# Nanobody design against arsenate reductase

Target, arsenate reductase: MKVYGLRACDTCRKAIRALAEAGHDPVLVDVRETPLDDATRARFLDAFGERLLNTRSTTWRGLPEAERARPPGEILADHPAAMKRPVIETGTGALHLGWDAGVRSALL

Starting nanobody, numbered sequentially along the chain: QLQLVESGGGLVQPGGSLRLSCEASGSISSIIRQAWYRQAPGKQRELVAWINSRGSIDYADSVKGRFTISRDNAKNTVYLQMNSLRPEDTAIYYCAAMTLHDITLKEHWGKGTPVTVSS

The two are predicted to dock like this:
């Protein structure tokens, strides 16, 4: 089980603790330290589309208007911290976005 | 460092009982989950039971109703009460603990205690 996000993200930390307490073995993948490869980014965009962009992040708000207008895949390649987090990949390859009640119900 | 020491293994007849103990010492405050695993000859190591820091418990289907995991926090010891033992329960039993430091999970293992169920 992989938890894609950022080391400093409070939601990612909560997810890791809760998943571990529930008997899973989550591993954080910090997308700033270990950028997504093109295949993984494509899989995430196929699953979530524009929902993958965190338009409320400091990184997004700091982008020029022209940069925000680019295709999401290009934006995330250049600015990994604009990705909504966490993205959780199970051992079977199923993908979940965020840590809302629906994701918690599915994984805990 | 966290250390785990198992005890209580041995030879027992089918239908008998054993209680395994796992005493934890060292950096125990970061433990979020403790577990028993077992490995029979020629088989992969399998989960038997776990207990988390909040007291939630789960069992493998093969032992449910026969085995009970419990914890004594005063002694930093996790127990596995094994009742109605069968030859299929013959294995080396390992104590494990999962620690969380910041966002890093680390698994710690004991050396194992052998259990043989035989006439």
């Amino acid at each position: 089980m992989k938890v894609y996000g950022l080391r400093a993200c409070d939601t990612c930390r909560k997810a890791i603790r809760a998943l571990a307490e529930a008997g899973h073995d989550p591993v954080l993948v910090d997308v700033r330290e270990t950028p997504l490869d093109d295949a993984t980014r494509a899989r995430f965009l196929d699953a979530f589309g524009e929902r993958l962009l965190n338009t409320r992040s400091t990184t997004w708000r700091g982008l020029p208007e022209a940069e925000r207008a680019r295709p999401p895949g290009e934006i995330l390649a250049d600015h990994p911290a604009a990705m909504k987090r966490p993205v959780i990949e199970t051992g079977t390859g199923a993908l979940h976005l965020g840590w809302d009640a629906g994701v918690r119900s599915a994984l805990l | 460092q966290l250390q785990l020491v198992e005890s209580g293994g041995g030879l027992v007849q089918p239908g008998g009982s054993l209680r395994l103990s796992c005493e934890a010492s060292g950096s125990i405050s970061s433990i979020i989950r403790q577990a028993w695993y077992r490995q029979a000859p020629g088989k992969q190591r399998e989960l038997v039971a776990w207990i988390n820091s909040r007291g939630s418990i789960d069992y493998a289907d093969s032992v449910k109703g026969r085995f009970t995991i419990s914890r004594d926090n005063a002694k930093n010891t996790v127990y596995l009460q094994m009742n109605s033992l069968r030859p299929e329960d013959t294995a080396i039993y390992y104590c494990a603990a999962m620690t969380l430091h910041d966002i890093t999970l680390k698994e710690h293992w004991g050396k194992g205690t052998p259990v043989t169920v035989s006439s």

All structures and binding effects here are model predictions, and experiments might show something different.

## CDR3 at the target's Ile16 and Leu28

The binder carrying p.Ile103Val is predicted to outperform the starting sequence in binding the target. In CDR3, Ile103 rests against the target's Arg7, Arg13, Ile16 and Leu28, where a loop, a helix and a strand come together. Valine, one carbon smaller, keeps all these partners, and the binder's Leu105 gains a contact with the target's Asp25. The smaller hydrophobic side chain may let CDR3 settle more comfortably. This candidate becomes the parent sequence.

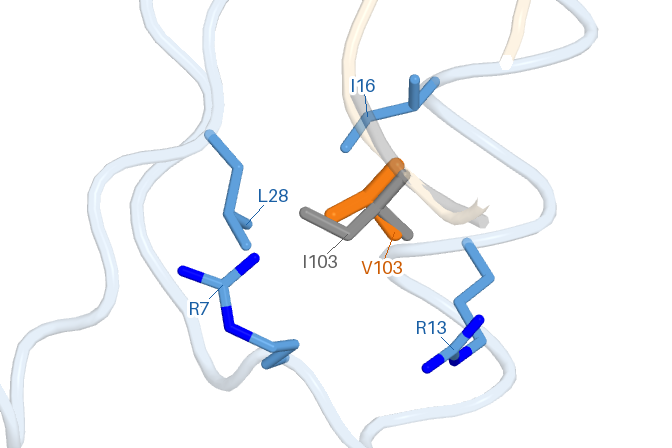
The p.Ile103Val change, with the old side chain in gray, the new one in orange and the target's Arg7, Arg13, Ile16 and Leu28 in blue. Each close-up shows one of several predicted models, with close polar atoms joined by dashes; a bond that most other predictions lack is treated as absent in the text.

## The target's helix end and adjoining loop

Once p.Arg33Tyr is introduced, the nanobody is predicted to bind much more weakly than the parent sequence. Arg33, in CDR1, hydrogen-bonds to the target's backbone at Ala20 and His24, lies against its Gly23 and forms a salt bridge with its Asp25. With tyrosine, no reliable bound arrangement emerges. A neutral aromatic ring probably cannot replace arginine's combination of positive charge and hydrogen-bond donors. The change is dropped.

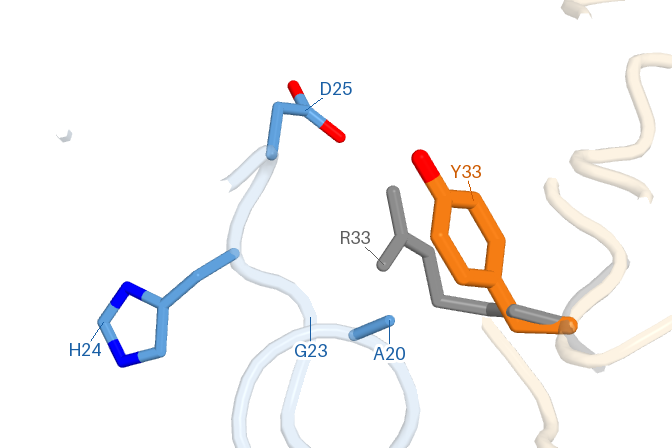
The p.Arg33Tyr candidate overlaid on the parent's pose, with the target's Ala20, Gly23, His24 and Asp25.

The computed outcome of p.Arg33His is a large loss of binding, and the parent sequence stays. This candidate cannot be placed on the target with confidence. Histidine can donate a hydrogen bond, but it is shorter than arginine and mostly uncharged at neutral pH, so it seems poorly suited to engaging the target's backbone and Asp25 together.

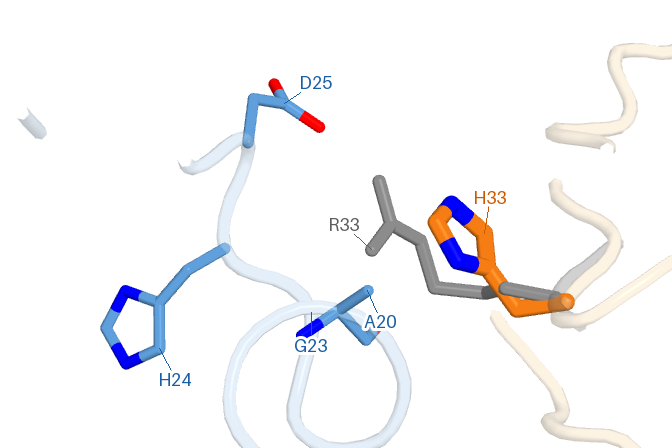
The p.Arg33His candidate overlaid on the parent's pose, beside the target's Ala20, Gly23, His24 and Asp25.

The candidate carrying p.Asn52Arg and p.Leu105Arg is expected to bind far less well than the parent sequence. In the parent, Asn52 of CDR2 touches the target's Glu21 and hydrogen-bonds to its backbone, while Leu105 of CDR3 covers the target's Ala20, Asp25 and Pro26. The new complex is too uncertain to assign contacts. Long, charged side chains may fit badly despite the acidic residues nearby, though either change could be responsible. Neither is kept.

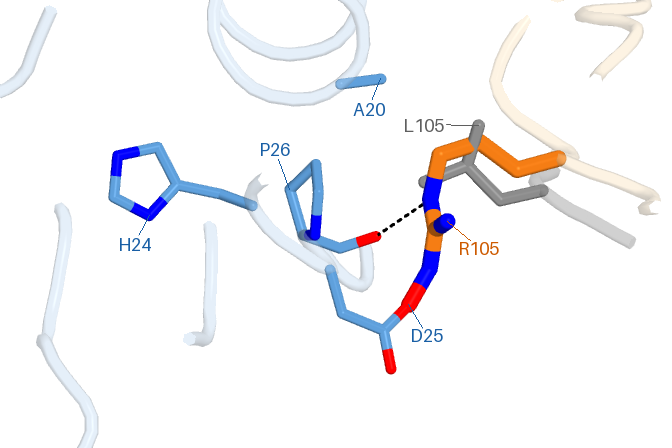
The p.Leu105Arg change with the target's Ala20, His24, Asp25 and Pro26.

With p.Arg33Phe and p.Leu100Gln introduced, modelled binding becomes much weaker, and both are discarded. The candidate has no dependable position on the target. Phenylalanine cannot supply the polar contacts of the binder's Arg33, and glutamine puts a polar group where Leu100 of CDR3 leans on the target's Arg17. The earlier results at position 33 suggest that losing arginine could be enough, leaving the effect of glutamine unknown.

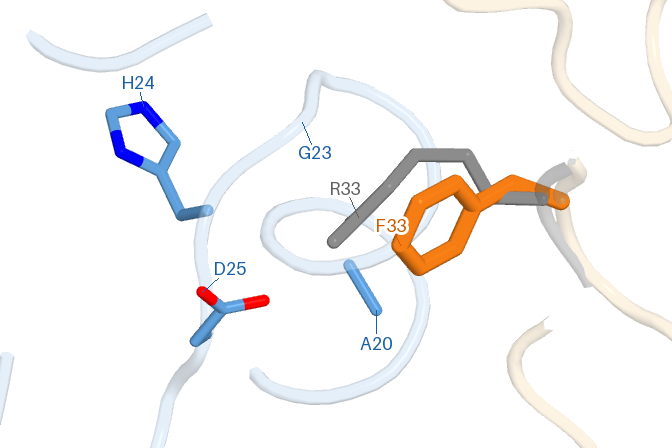
The p.Arg33Phe change superimposed on the parent's pose, with the target's Ala20, Gly23, His24 and Asp25.

The outcome of p.Ile32Val together with p.Arg33Tyr is a steep predicted loss of binding. The parent's Ile32, in CDR1, contacts the target's Ala20, whose backbone also accepts a hydrogen bond from the binder's Arg33. As with tyrosine alone, the binding geometry is unresolved, so trimming the neighboring side chain offers no evident rescue. The pair is dropped.

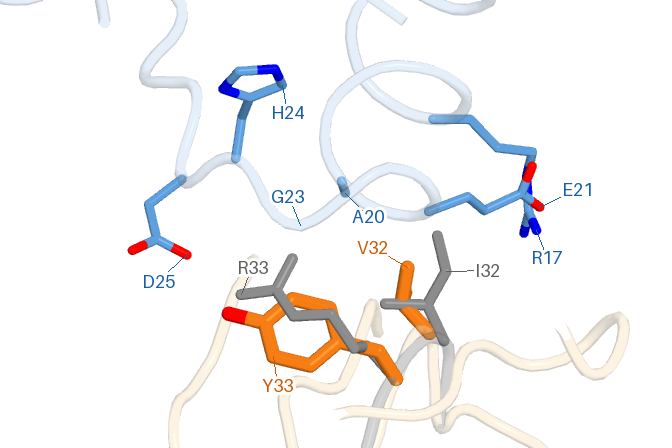
The p.Ile32Val and p.Arg33Tyr changes on the parent's pose, with the target's Arg17, Ala20, Glu21, Gly23, His24 and Asp25.

The binder carrying p.Trp50Pro roughly matches the parent sequence in predicted binding. Trp50 of CDR2 lies over the target's Ala22 and Gly23, where the helix gives way to a loop, whereas proline makes no lasting contact with the target. This suggests that the tryptophan contributes little despite its size. With no gain, the parent keeps Trp50.

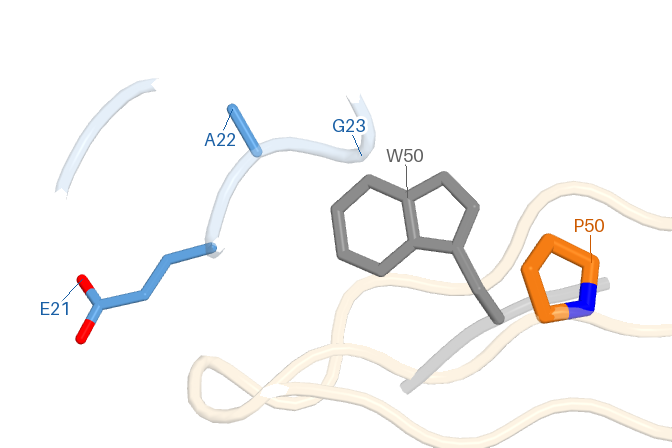
The p.Trp50Pro change near the target's Glu21, Ala22 and Gly23.

## CDR3 and CDR2 along the target's helix and loops

Once p.Asp102Tyr and p.Val103Ser are introduced, the nanobody is expected to be a weaker binder. The salt bridge from the binder's Asp102 to the target's Arg13 gives way to a hydrogen bond from the Tyr102 backbone. Ser103 hydrogen-bonds to the backbone of the target's Arg7 but gives up valine's nonpolar packing.

Elsewhere, the binder's Arg33 gains a hydrogen bond to the target's Gly23 backbone, its Leu105 trades the target's Asp25 for Ile16, and its Ile32 leaves the target's Ala20. The new hydrogen bonds apparently do not repay what is lost, although the cost cannot be divided between the changes. Neither carries forward.

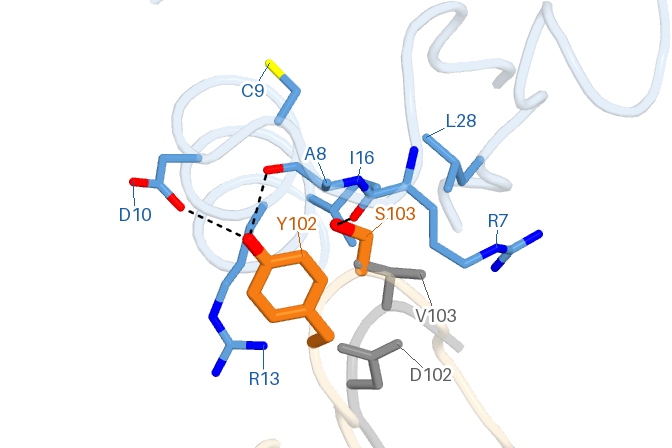
The p.Asp102Tyr and p.Val103Ser changes among target residues including Arg7, Arg13, Ile16 and Leu28.

The predicted outcome of p.Leu105Lys is a large loss of binding, so leucine stays. Lysine might look like a partner for the target's Asp25, yet no trustworthy complex results. Leucine also contacts the target's nonpolar Ala20 and Pro26, and placing a charge against them is probably costly. That reading also fits the earlier candidate with arginine here.

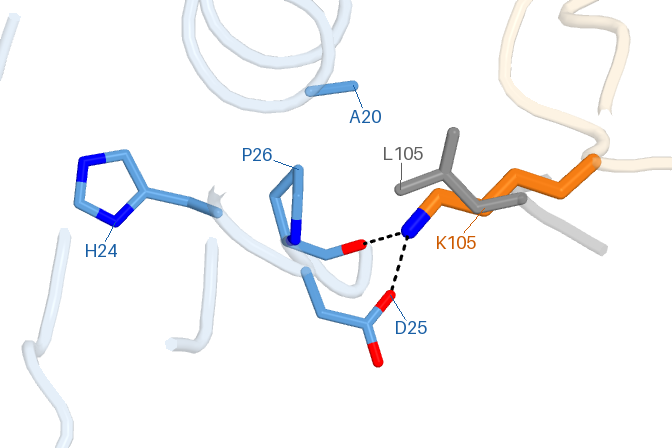
The p.Leu105Lys change beside the target's Ala20, His24, Asp25 and Pro26.

The candidate carrying p.Trp50Leu and p.Leu100Arg falls far short of the parent sequence in computed binding and is set aside. Its placement is uncertain, so the new contacts are unknown. Because binder position 50 tolerates proline, suspicion falls on Arg100, which would bring a positive charge to where leucine meets the target's Arg17. Neither change is tested alone, so this remains an inference.

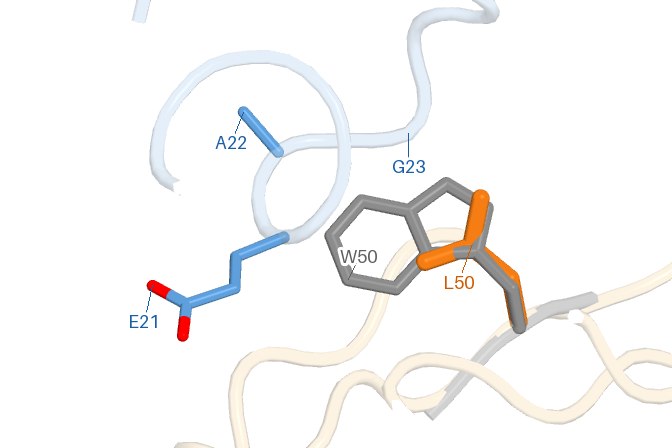
The p.Trp50Leu change overlaid on the parent's pose, with the target's Glu21, Ala22 and Gly23.

With p.Asn52Leu and p.Leu100Ile in place, predicted binding becomes weaker. The binder's Ile100 still touches the target's Arg17, but Leu52 rests on the target's Ala22 and loses asparagine's contacts with Glu21. The binder's Trp50 comes away from that same alanine, while its Arg33 adds a hydrogen bond to the target's Gly23 backbone. A poorer fit at position 52 is plausible, though isoleucine may contribute too. Both changes are dropped.

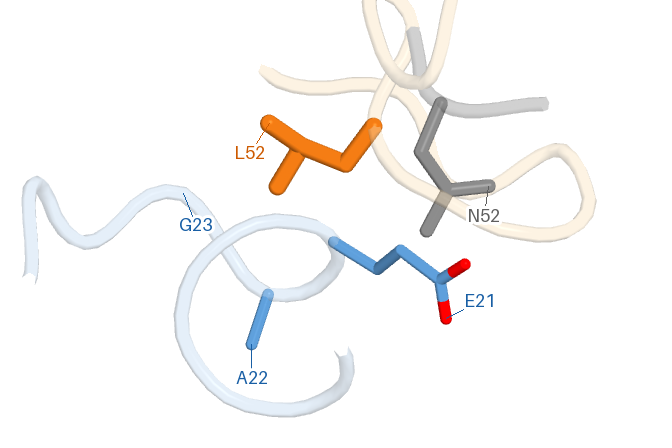
The p.Asn52Leu change with the target's Glu21, Ala22 and Gly23.

The modelled outcome of p.Val103Trp is a large loss of binding. Tryptophan keeps valine's contacts with the target's Arg7, Arg13, Ile16 and Leu28 and also reaches its Cys12, but the salt bridge between the binder's Asp102 and the target's Arg13 disappears. The bulky ring may crowd the site and disturb that neighboring pair. Valine stays.

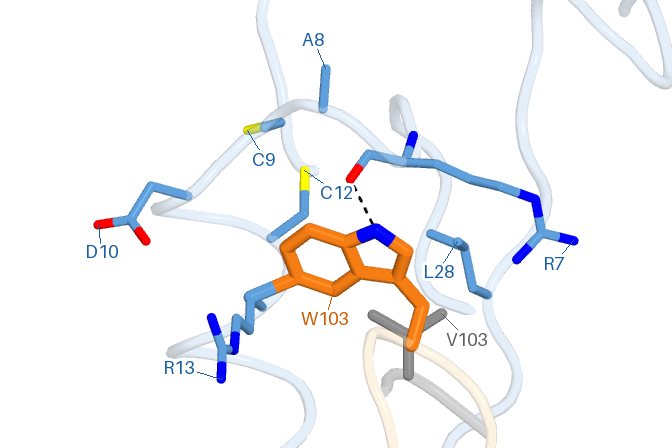
The p.Val103Trp change among target residues including Arg7, Cys12, Arg13 and Leu28.

## CDR1 and CDR2 around the target's Ala20 and Glu21

The binder carrying p.Arg33Gln is predicted to underperform the parent sequence by a wide margin. No well-defined complex emerges. Glutamine is flexible and can donate hydrogen bonds, but it lacks arginine's reach and the charge to pair with the target's Asp25. Polarity alone appears insufficient, and arginine is retained.

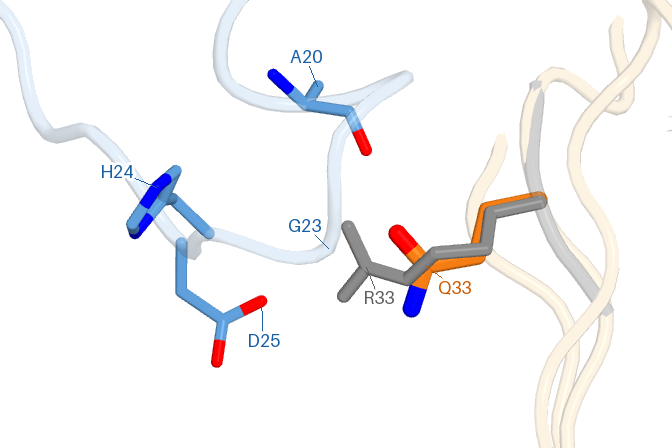
The p.Arg33Gln candidate superimposed on the parent's pose, with the target's Ala20, Gly23, His24 and Asp25.

Once p.Asn52Tyr is introduced, expected binding becomes much weaker, and the change is discarded. The parent's compact asparagine sits against the target's Glu21 and bonds to its backbone, whereas the tyrosine candidate has no reliable orientation. There may be too little room for a ring this close to the helix end.

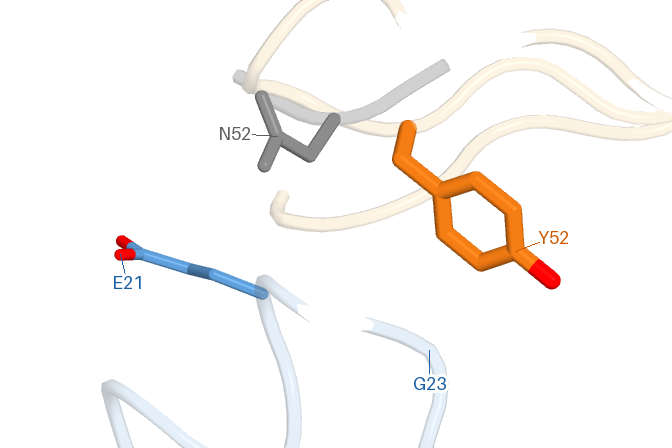
The p.Asn52Tyr change near the target's Glu21 and Gly23.

The outcome of p.Asn52His is a large drop in predicted binding. Histidine preserves the hydrogen bond to the target's Glu21 backbone but no longer nestles against that residue, and the binder's Trp50 loses contact with the target's Ala22. These modest differences do not explain so large a loss, especially as p.Trp50Pro gives up the Ala22 contact at no clear cost. Asparagine stays.

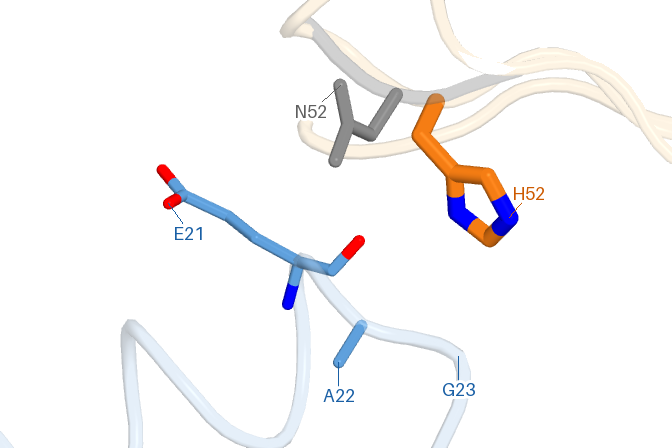
The p.Asn52His change with the target's Glu21, Ala22 and Gly23.

The candidate carrying p.Ile32Arg is computed to bind far less well than the parent sequence. Isoleucine offers a nonpolar surface to the target's Ala20, and with arginine the binder cannot be positioned with any certainty. A long, positive side chain probably suits this spot poorly, with the target's Arg17 only a helical turn away. The change is dropped.

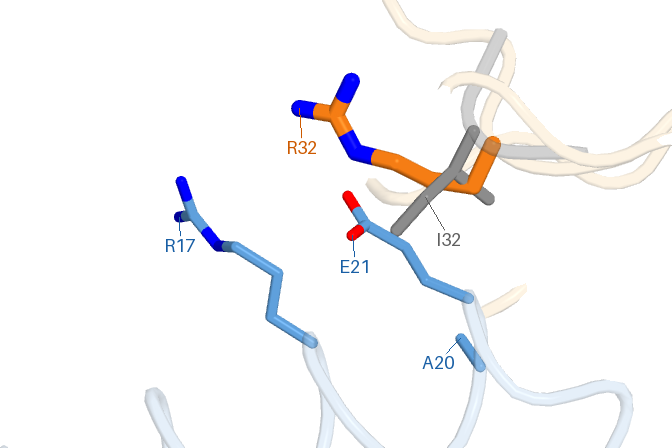
The p.Ile32Arg change beside the target's Arg17, Ala20 and Glu21.

## The rim of the interface

Once p.Ser56Arg and p.Met98Val are introduced, the nanobody is predicted to be a tighter binder than the parent sequence. Ser56 in CDR2 has no persistent target contact, and arginine there only grazes the target's Ala22 and Leu108. In CDR3, Met98 and its valine replacement both just brush the target's Asp25. Such faint contacts do not explain the gain, and neither change can be credited alone. Both carry forward.

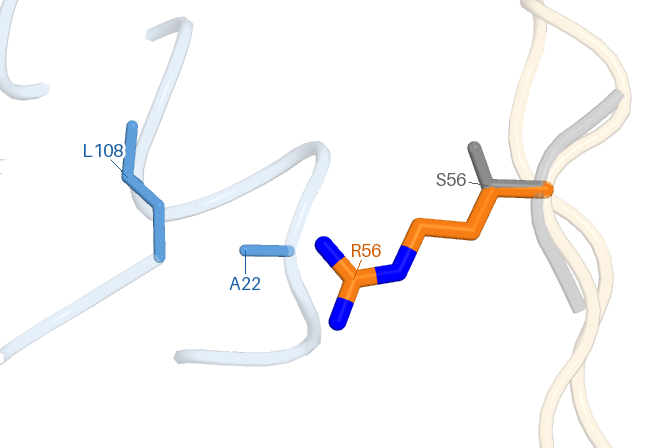
The p.Ser56Arg change with the target's Ala22 and Leu108.

## The whole interface

The best design combines p.Ser56Arg, p.Met98Val and p.Ile103Val. It is predicted to bind far better than the starting nanobody, and its interface is modelled with confidence.

Final sequence: QLQLVESGGGLVQPGGSLRLSCEASGSISSIIRQAWYRQAPGKQRELVAWINSRGRIDYADSVKGRFTISRDNAKNTVYLQMNSLRPEDTAIYYCAAVTLHDVTLKEHWGKGTPVTVSS

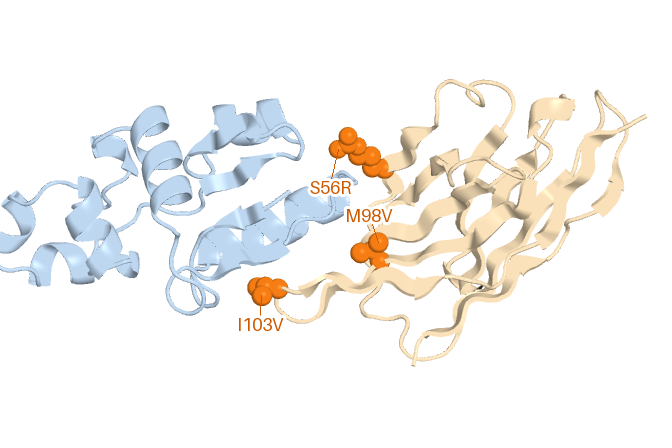
The whole final complex, with the target in pale blue, the binder in pale orange and the side chains that differ from the start as orange spheres.

The predictions favor a binder that grips the end of the target's helix and the following loop with precise polar contacts. Arginine at binder position 33 has the strongest support: it engages the target's backbone and Asp25, and every replacement tried sharply lowers predicted binding. At the target's Glu21, the favored partner is a compact asparagine at binder position 52, alongside a salt bridge from the binder's Arg54, which no candidate varies.

Around these contacts, the predictions favor moderately sized aliphatic side chains. The binder's Ile32 lies along the target's Arg17, Ala20 and Glu21, its Leu100 meets the target's Arg17, and its Leu105 covers the target's Ala20, Asp25 and Pro26. Valine is the best residue tried at position 103, with the neighboring Asp102 paired to the target's Arg13. The evidence for positions 100 and 102 comes only from combined changes, as does that for Arg56 and Val98 at the rim. The binder's Trp50 appears less important than its size suggests.

The predictions argue against positive charges at binder positions 32 and 105, and possibly 100, against rings at 33 and 52, and against a side chain as bulky as tryptophan at 103.